# Side-chain swaps in a nanobody against a CheY-like receiver domain

The target is the chemotaxis protein CheY, or a CheY-like receiver domain, from Pseudomonadota.

Target sequence: MASPAKALNGLRILVVEDNFLAAEVIRVVLEDNGYTVVGPVGRVDDGVRLAEAEALDGAVLDVNLNGDRCFPIAETLRGRGVPFMFLTGYDSSSIPAELRDTQRLGKPILEQQLIDAIGDLLAG

Starting nanobody, numbered sequentially along the chain: QVQLQESGGGLVQAGSSLRLACAATGSTSSIDRIGWYRQAPGKQRGMVAIIRANGITEYADSVKGRFTISRDNAKNTVYLQMNSLKPEDTATYYCHAVLYIRSGGLAEAYEYWGQGTQVTVSS

Structure prediction before any mutation:
Amino acid sequence: MASPAKALNGLRILVVEDNFLAAEVIRVVLEDNGYTVVGPVGRVDDGVRLAEAEALDGAVLDVNLNGDRCFPIAETLRGRGVPFMFLTGYDSSSIPAELRDTQRLGKPILEQQLIDAIGDLLAG
Amino acid sequence: QVQLQESGGGLVQAGSSLRLACAATGSTSSIDRIGWYRQAPGKQRGMVAIIRANGITEYADSVKGRFTISRDNAKNTVYLQMNSLKPEDTATYYCHAVLYIRSGGLAEAYEYWGQGTQVTVSS
């Protein structure tokens, strides 16, 4: 018996996105590709709580969450060694210097671009 | 395009049951999730129960064990069986559907709402 799809089904990705429809797209794309979605949540405080409490293999963070910035969530994940990427329409100059090398993906999101970006994130 | 029509609301006494129905018409094959939200006066609209295309269901904590969502795919209709109704269940209940569509490498989601049906639970 080949190993079950544990690597695909067991990889846990936090999704933080305040727009309901965008969050649903991200969830469906990730689930269709074998990931387990933690969240989605749309608020910084909920994101920090999940980033602190959950076993995570990676995260997808929208930079702007109803006018708040996702950076406290990113700092929590960095402290735990969990890789993450940003979804952004923002100018990169608004991102703190220590986070400027973070992988980012512009909106609107092509499905294959998200899948490839997550794969790159988790490989390295 | 999807159109959603709710039915089954009404005025009942606490402890009673009601069954809501949501009939979907139009491009129903693209529905990824469908279910019920409710809104009481002065409160935000909140999820009550949803069912996904793969059959997975989710419930708000306040209704678990009392409400059951089910789906008749042949009729494109989703039902909410509401048992042991409480005055705090009083709200307008809205059917909500999310369609998931792939086109040109983009995945997009669209949402549609019904007009709502009133449920009033008197003590």
């Amino acid at each position: 018996m080949a190993s079950p799809a544990k690597a695909l089904n067991g990889l846990r990705i936090l999704v933080v996105e305040d727009n309901f429809l965008a969050a649903e797209v991200i969830r469906v794309v990730l689930e269709d590709n074998g990931y387990t979605v933690v969240g989605p949540v749309g608020r910084v405080d909920d994101g920090v709580r999940l980033a602190e409490a959950e076993a995570l293999d990676g995260a997808v963070l929208d930079v702007n969450l109803n006018g708040d910035r996702c950076f406290p969530i990113a700092e929590t994940l960095r402290g735990r060694g969990v890789p993450f990427m940003f979804l952004t329409g923002y100018d990169s100059s608004s991102i703190p210097a220590e986070l400027r090398d973070t992988q980012r993906l512009g909106k609107p999101i092509l499905e294959q671009q998200l899948i490839d970006a997550i794969g790159d994130l988790l490989a390295g | 395009q999807v159109q959603l029509q709710e039915s089954g609301g009404g005025l009942v006494q606490a402890g009673s049951s009601l069954r809501l129905a949501c009939a979907a018409t139009g491009s129903t094959s693209s529905i990824d999730r469908i279910g019920w939200y409710r809104q009481a006066p002065g409160k935000q609209r909140g999820m009550v129960a949803i069912i996904r295309a793969n059959g997975i269901t989710e419930y708000a904590d306040s209704v678990k064990g009392r409400f059951t969502i089910s789906r008749d795919n042949a009729k494109n209709t989703v039902y909410l069986q509401m048992n042991s109704l409480k005055p705090e269940d009083t709200a307008t209940y809205y059917c909500h559907a999310v369609l998931y569509i792939r086109s040109g490498g983009l995945a997009e989601a669209y949402e549609y709402w019904g007009q709502g049906t009133q449920v009033t639970v008197s003590s």

Every structure and effect described here is a computed prediction, and none rests on a binding measurement.

## Round 1

The swaps p.Arg52Leu and p.Glu111Ser are expected to reduce affinity sharply. In the starting design, which serves as the parent, Arg52 of CDR2 forms a salt bridge with target Glu24 and lies against target Arg27, despite their shared charge. The nanobody's Glu111, in CDR3, rests on target Leu21. Leucine cannot form a salt bridge and serine has little reach, so either change could matter. The variant has no reliable modelled placement, and the parent stays.

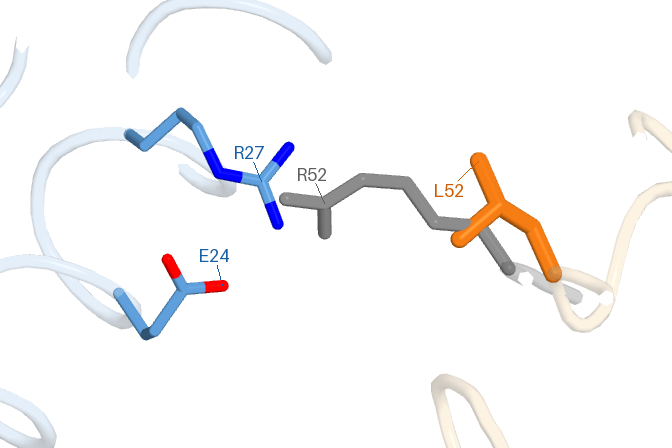
The p.Arg52Leu swap beside target Glu24 and Arg27, with the old side chain in gray, the new one in orange and target residues in blue. In every panel, a dashed line is a polar contact in that particular model; a bond that most other predictions lack is treated as absent in the text.

## Round 2

A large predicted loss follows from p.Tyr100Arg with p.Ala107Pro, both in CDR3. The parent's Tyr100 covers target Val25 and Val28, while Ala107 only grazes target Val25, Val29, Ile109 and Glu111. Arginine would bring a charge to a nonpolar helix face, and proline would restrict the loop's backbone. Both are plausible liabilities, but no trustworthy complex emerges to distinguish them.

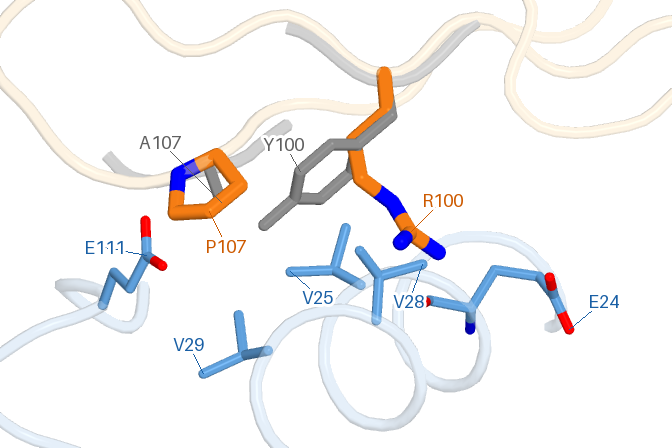
The p.Tyr100Arg and p.Ala107Pro swaps, overlaid on the parent's pose near target Val25, Val28 and Val29.

## Round 3

Together, p.Val98Ile, p.Tyr100Ser and p.Glu111Asp are computed to be strongly unfavorable. In the parent, these CDR3 residues all meet nonpolar target side chains: Val98 sits on Phe20, Tyr100 on Val25 and Val28, and the nanobody's Glu111 on Leu21. Serine and aspartate are shorter than the residues they replace and may leave that surface uncovered, while isoleucine needs extra room. The variant's position on the target is uncertain, and the swaps are dropped.

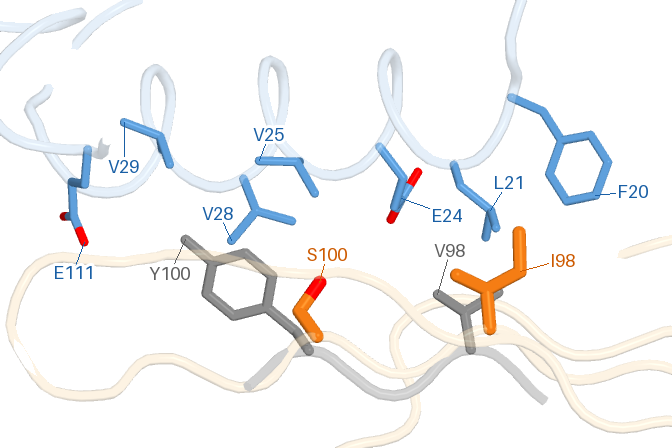
The p.Val98Ile and p.Tyr100Ser swaps near target Phe20, Val25 and Val28.

## Round 4

Combining p.Arg52His with p.Leu106Met gives a steep predicted loss. Histidine is shorter than arginine and mostly uncharged at neutral pH, making it a poor salt-bridge partner for target Glu24. The parent's Leu106, in CDR3, nestles against Pro108 and Leu110 in a target loop. Methionine keeps that position nonpolar but is more flexible. The lost charge is a reasonable suspect, although the variant yields no dependable pose to support the idea.

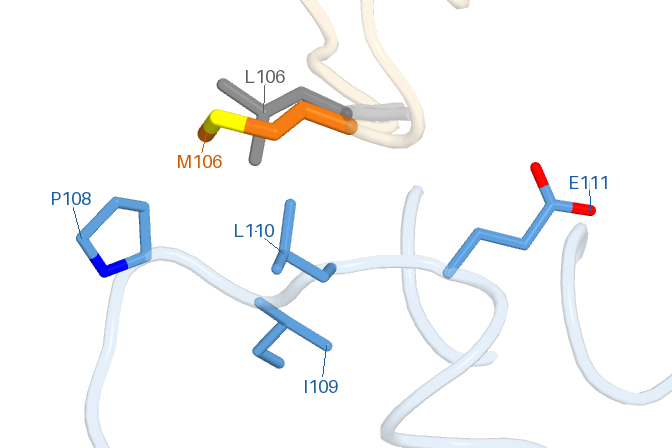
The p.Leu106Met swap beside target Pro108, Ile109 and Leu110.

## Round 5

The CDR3 pair p.Arg102Tyr and p.Tyr110Phe is expected to reduce affinity greatly. The parent's Arg102 forms salt bridges with the target's Asp32 and Glu111, and also presses against the latter. Tyrosine offers these acids no positive charge. The nanobody's Tyr110 only brushes target Leu21, so removing its hydroxyl looks like the milder change. That remains an inference, since the swaps come together and the complex is unresolved.

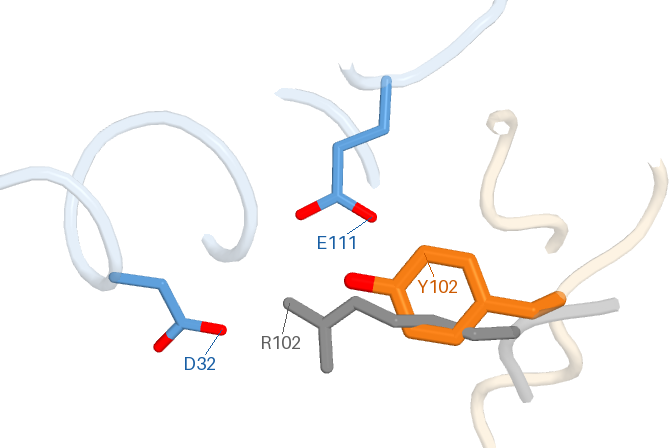
The p.Arg102Tyr swap, superimposed on the parent's pose beside target Asp32 and Glu111.

## Round 6

With p.Asp32Phe and p.Arg102Asn, the predicted loss is large. The nanobody's Asp32, in CDR1, sits close to target Glu24, an acid facing an acid. Phenylalanine removes that pairing but adds a bulky ring, while Asn102 is neutral and too short to stand in for arginine at the target's Asp32 and Glu111. No convincing pose forms, so any benefit from easing the repulsion is hidden.

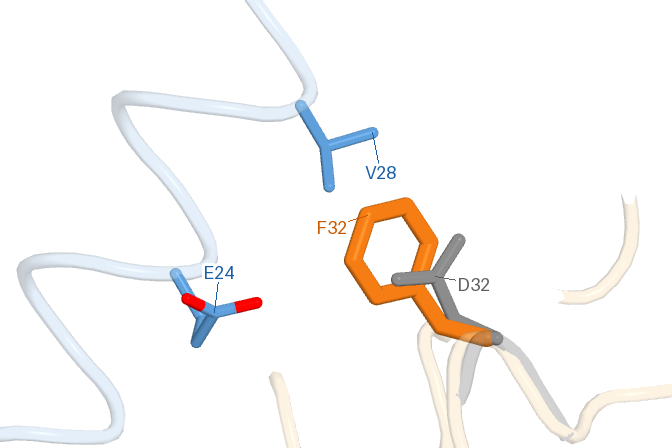
The p.Asp32Phe swap, laid over the parent's pose near target Glu24 and Val28.

## Round 7

The swaps p.Arg33Lys and p.Leu106Glu are computed to be highly unfavorable. In the parent, Arg33 of CDR1 both lies against target Phe20 and pairs with target Glu24. Lysine retains the charge but lacks the flat guanidinium group that suits an aromatic neighbor. Glu106 would put an acid where leucine meets the target's nonpolar Pro108 and Leu110. Either mismatch could explain why the variant finds no clear placement.

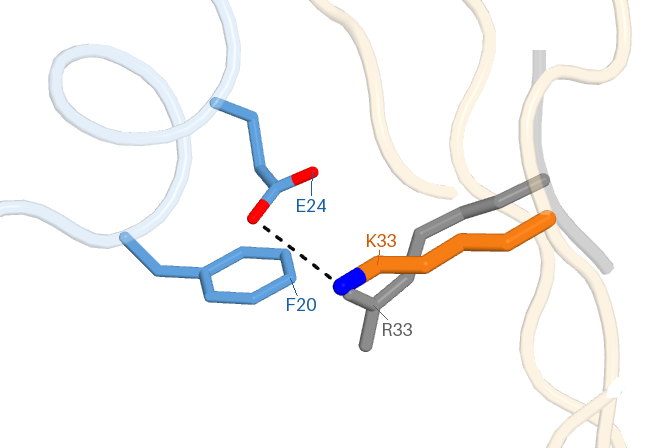
The p.Arg33Lys swap next to target Phe20 and Glu24.

## Round 8

Pairing p.Ala107Pro with p.Glu111Trp is expected to reduce affinity substantially. Tryptophan might seem a natural partner for target Leu21, but it is much larger than the nanobody glutamate that rests there. Proline again replaces the lightly touching Ala107 and may distort CDR3. It has now appeared in two poorly ranked variants, though never alone, and this one has no credible pose to inspect.

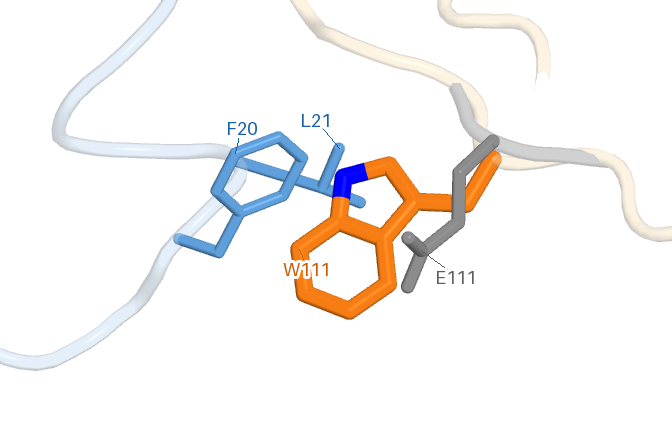
The p.Glu111Trp swap, overlaid on the parent's pose beside target Phe20 and Leu21.

## Round 9

A major predicted loss accompanies p.Arg52Lys and p.Ala109Leu. Lysine could in principle keep the salt bridge to target Glu24, although with different reach and hydrogen-bond geometry. The parent's Ala109, in CDR3, already lies against target Leu21, so leucine may not have room. The model cannot place this variant with any certainty, and the parent is retained.

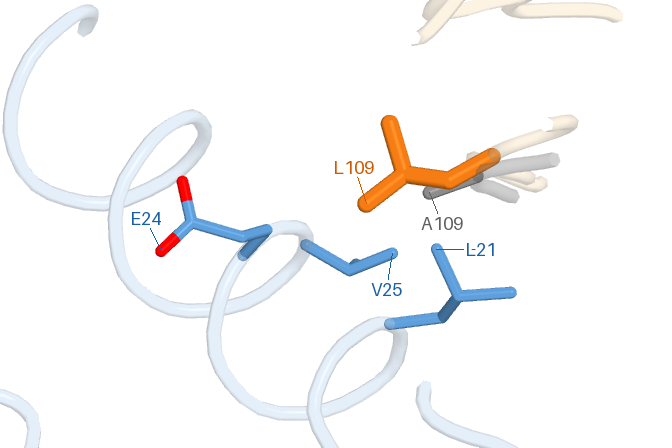
The p.Ala109Leu swap near target Leu21, Glu24 and Val25.

## Round 10

Introducing p.Arg52Phe and p.Gly104Ser is computed to be very unfavorable. A phenyl ring could stack against target Arg27, but it cannot balance the charge of target Glu24 as Arg52 does. Gly104, in CDR3, just skims target Leu110, and its contribution may be backbone freedom that serine would limit. The pose is again uncertain, leaving both explanations open.

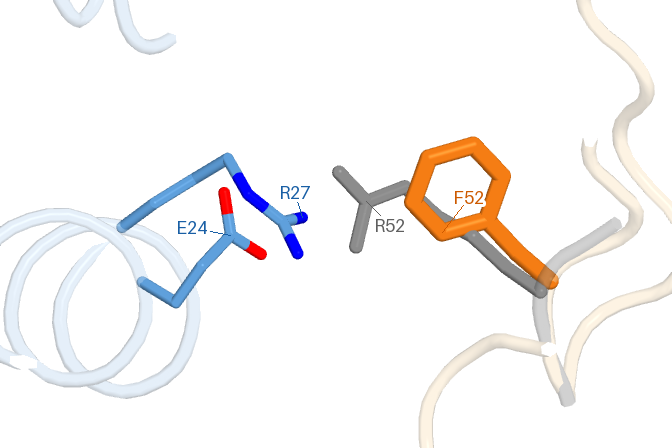
The p.Arg52Phe swap beside target Glu24 and Arg27.

## Round 11

For p.Arg52Lys with p.Val98Ser, the outcome is a large predicted loss. Serine would put a small polar group where Val98 meets the ring of target Phe20, and the variant settles into no reliable complex. Leucine, histidine, phenylalanine and lysine at nanobody position 52 have all featured in heavy predicted losses. This suggests that arginine's shape matters along with its charge, although each replacement comes with another swap.

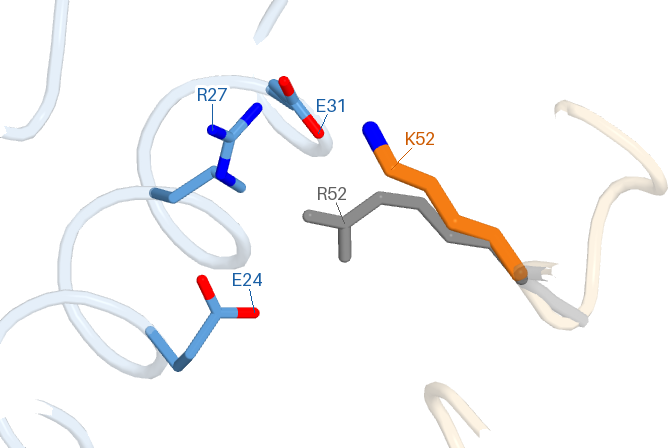
The p.Arg52Lys swap, superimposed on the parent's pose near target Glu24, Arg27 and Glu31.

## Round 12

The swaps p.Thr28Ile and p.Ala107Val are expected to enhance affinity. Where alanine only grazes the surface, Val107 fits against the target's Val25, Val29 and Glu111, plausibly filling a shallow nonpolar space. Nanobody position 28, in CDR1, has no lasting target contact with either side chain, so contacts reveal no role for it.

The surroundings also shift. Tyr100 leaves target Val25 to lie against and hydrogen-bond with target Glu24, and the nanobody's Asp32 no longer sits close to that acid. Arg102 stops packing against target Glu111 but keeps its salt bridges. Valine offers the more direct explanation, though it is not tested alone. Both swaps enter the new parent.

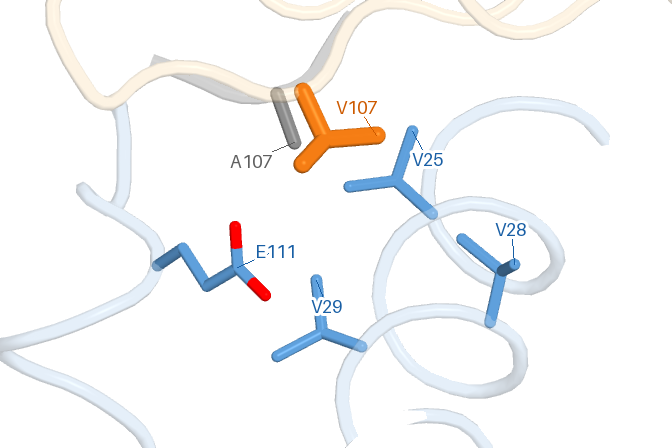
The p.Ala107Val swap among target Val25, Val28, Val29 and Glu111.

## Round 13

The CDR3 swaps p.His96Gln, p.Tyr100Arg and p.Leu106Ile are expected to reduce affinity severely. In this parent, His96 leans on target Phe20 and Leu106 on target Leu110. Tyr100 hydrogen-bonds with target Glu24 and Arg27 and lies against Glu24 and Val28. Glutamine gives up a ring, isoleucine moves a branch toward the backbone, and arginine brings positive charge near target Arg27. Without a dependable pose the causes cannot be separated, and the parent stands.

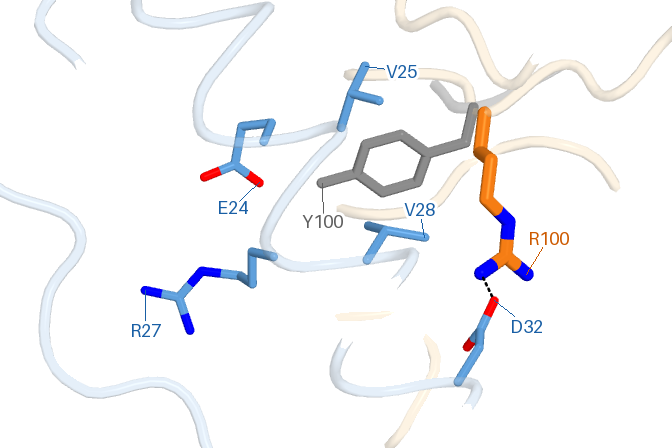
The p.Tyr100Arg swap near target Glu24, Val25, Arg27 and Val28.

## Round 14

A predicted gain comes from p.Tyr100Ile together with the reversion p.Val107Ala. Ile100 gives up tyrosine's hydrogen bonds and settles on target Val25 and Val28. Ala107 keeps contact with target Glu111 but loses the packing on Val25 and Val29. Elsewhere, Arg102 rests against target Glu111 again, and the nanobody's Asp32 returns to the vicinity of target Glu24.

The hydrogen bonds from position 100 therefore seem dispensable. A branched aliphatic side chain may simply match the target's valines better, although the paired change prevents firm attribution. This variant becomes the parent.

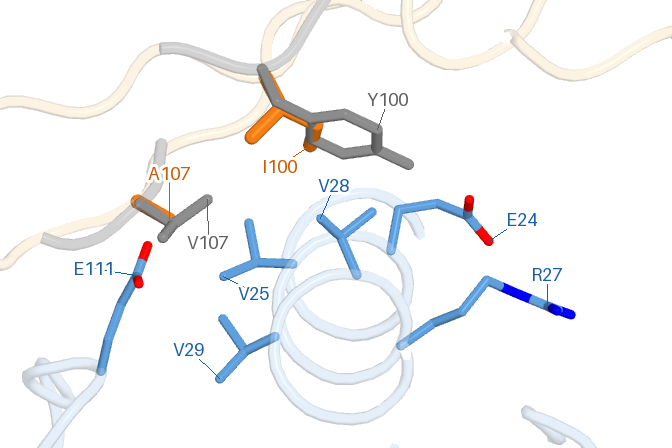
The p.Tyr100Ile and p.Val107Ala swaps beside target Val25, Val28, Val29 and Glu111.

## Round 15

The combination of p.Asp32Asn, p.Ser103Thr and p.Ala107Val is computed to be favorable. The nanobody's Asn32 lightly touches target Glu24 and Val28, keeping aspartate's size without its repelling charge. Val107 recovers the packing on target Val25 and Val29 while still meeting target Glu111. Position 103, in CDR3, makes no persistent target contact as serine or threonine.

Some interactions disappear: Arg33 loses its salt bridge to target Glu24, Ile100 leaves target Val25, and Arg102 no longer packs against target Glu111. Charge relief and a better fit at position 107 may outweigh these losses. All three swaps are carried forward.

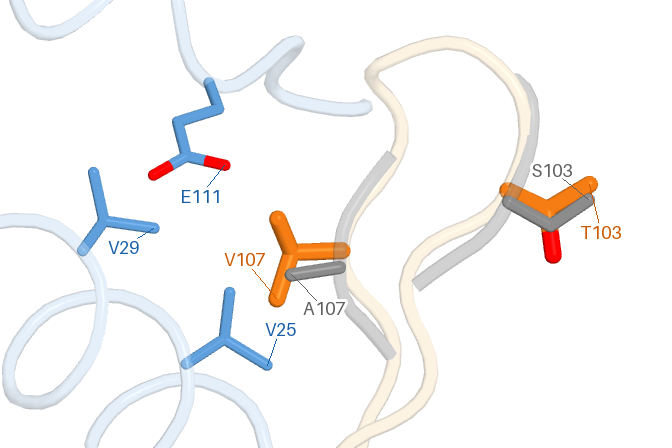
The p.Ala107Val and p.Ser103Thr swaps, shown with target Val25, Val29 and Glu111.

## Round 16

Making p.Gly105Met, p.Ala109Val and p.Glu111Asn in CDR3 brings a large predicted loss. The parent's Gly105 shares a backbone-to-backbone hydrogen bond with target Glu111, while the nanobody's Ala109 and Glu111 both meet target Leu21. Methionine might strain the loop, valine might crowd Leu21, and asparagine might fall short of it. The variant has no trustworthy pose, and none of its swaps is kept.

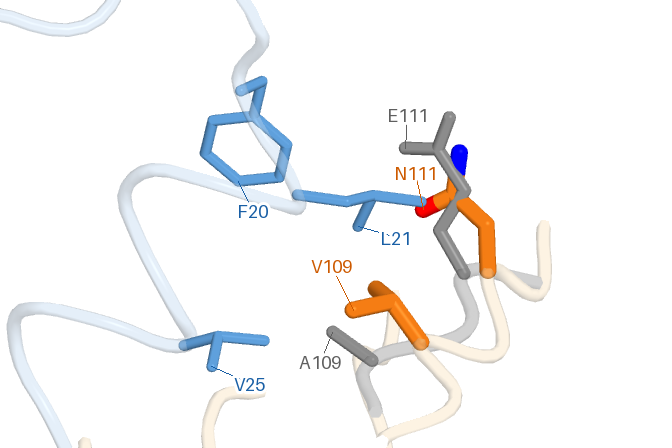
The p.Glu111Asn and p.Ala109Val swaps, laid over the parent's pose near target Phe20, Leu21 and Val25.

## Round 17

The swaps p.Arg102Leu, p.Gly105Glu and p.Tyr110Val are computed to be strongly unfavorable. Leu102 loses the salt bridges to the target's Asp32 and Glu111 and merely brushes the latter. Glu105 preserves the backbone hydrogen bond to target Glu111 and adds packing on target Leu110, so that bond does not strictly require glycine. Val110 loses tyrosine's faint contact with target Leu21.

Removing a positive charge and adding a negative one near the target's acids is a likely cause, consistent with the other variants lacking Arg102. The parent is unchanged.

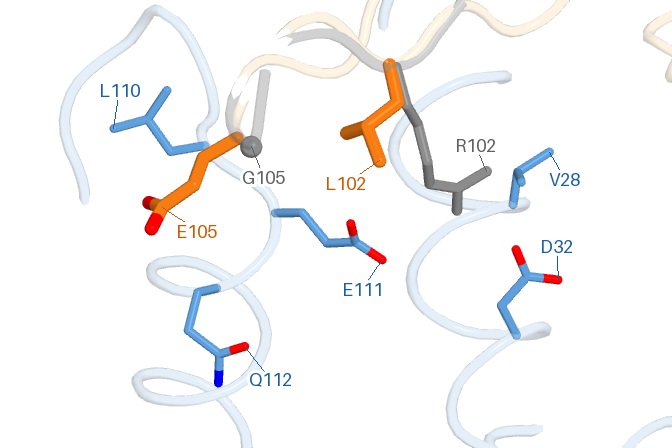
The p.Gly105Glu and p.Arg102Leu swaps near target Asp32, Leu110 and Glu111.

## What the predictions favor

The best design comes from round 15 and carries p.Thr28Ile, p.Asp32Asn, p.Tyr100Ile, p.Ser103Thr and p.Ala107Val. It shows a large predicted gain over the starting nanobody, and its interface is modelled with confidence.

Final sequence: QVQLQESGGGLVQAGSSLRLACAATGSISSINRIGWYRQAPGKQRGMVAIIRANGITEYADSVKGRFTISRDNAKNTVYLQMNSLKPEDTATYYCHAVLIIRTGGLVEAYEYWGQGTQVTVSS

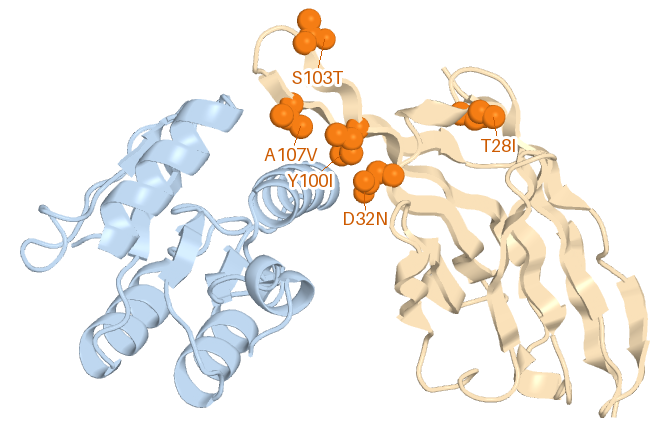
The whole final complex, with the target in pale blue, the nanobody in pale orange and side chains that differ from the start as orange spheres.

The predictions favor close, mostly compact cover for the target's nonpolar helical surface. The nanobody's Arg33, His96 and Val98 gather around target Phe20, and its Val98, Ala109 and Glu111 meet target Leu21. Branched aliphatic residues suit the target's valines, with Ile100 on Val28 and Val107 on Val25 and Val29, although alanine also works at position 107. Along the target's loop, nanobody Leu106 rests on Leu110, and the backbone of Gly105 hydrogen-bonds to target Glu111.

For the target's acids, the predictions favor arginine at nanobody position 52, facing Glu24, and at position 102, facing Asp32 and Glu111. A small neutral residue appears to suit nanobody position 32, next to target Glu24. The swaps at nanobody positions 28 and 103 have no evident interface role.

Because swaps always come in groups, the cautions are inferences. The predictions argue against replacing Arg52 or Arg102, and against arginine or serine at position 100, serine at 98, an acid at 106, proline at 107 and added bulk at 109. They also favor leaving the nanobody's Glu111 in place, since both smaller and larger replacements accompany large predicted losses.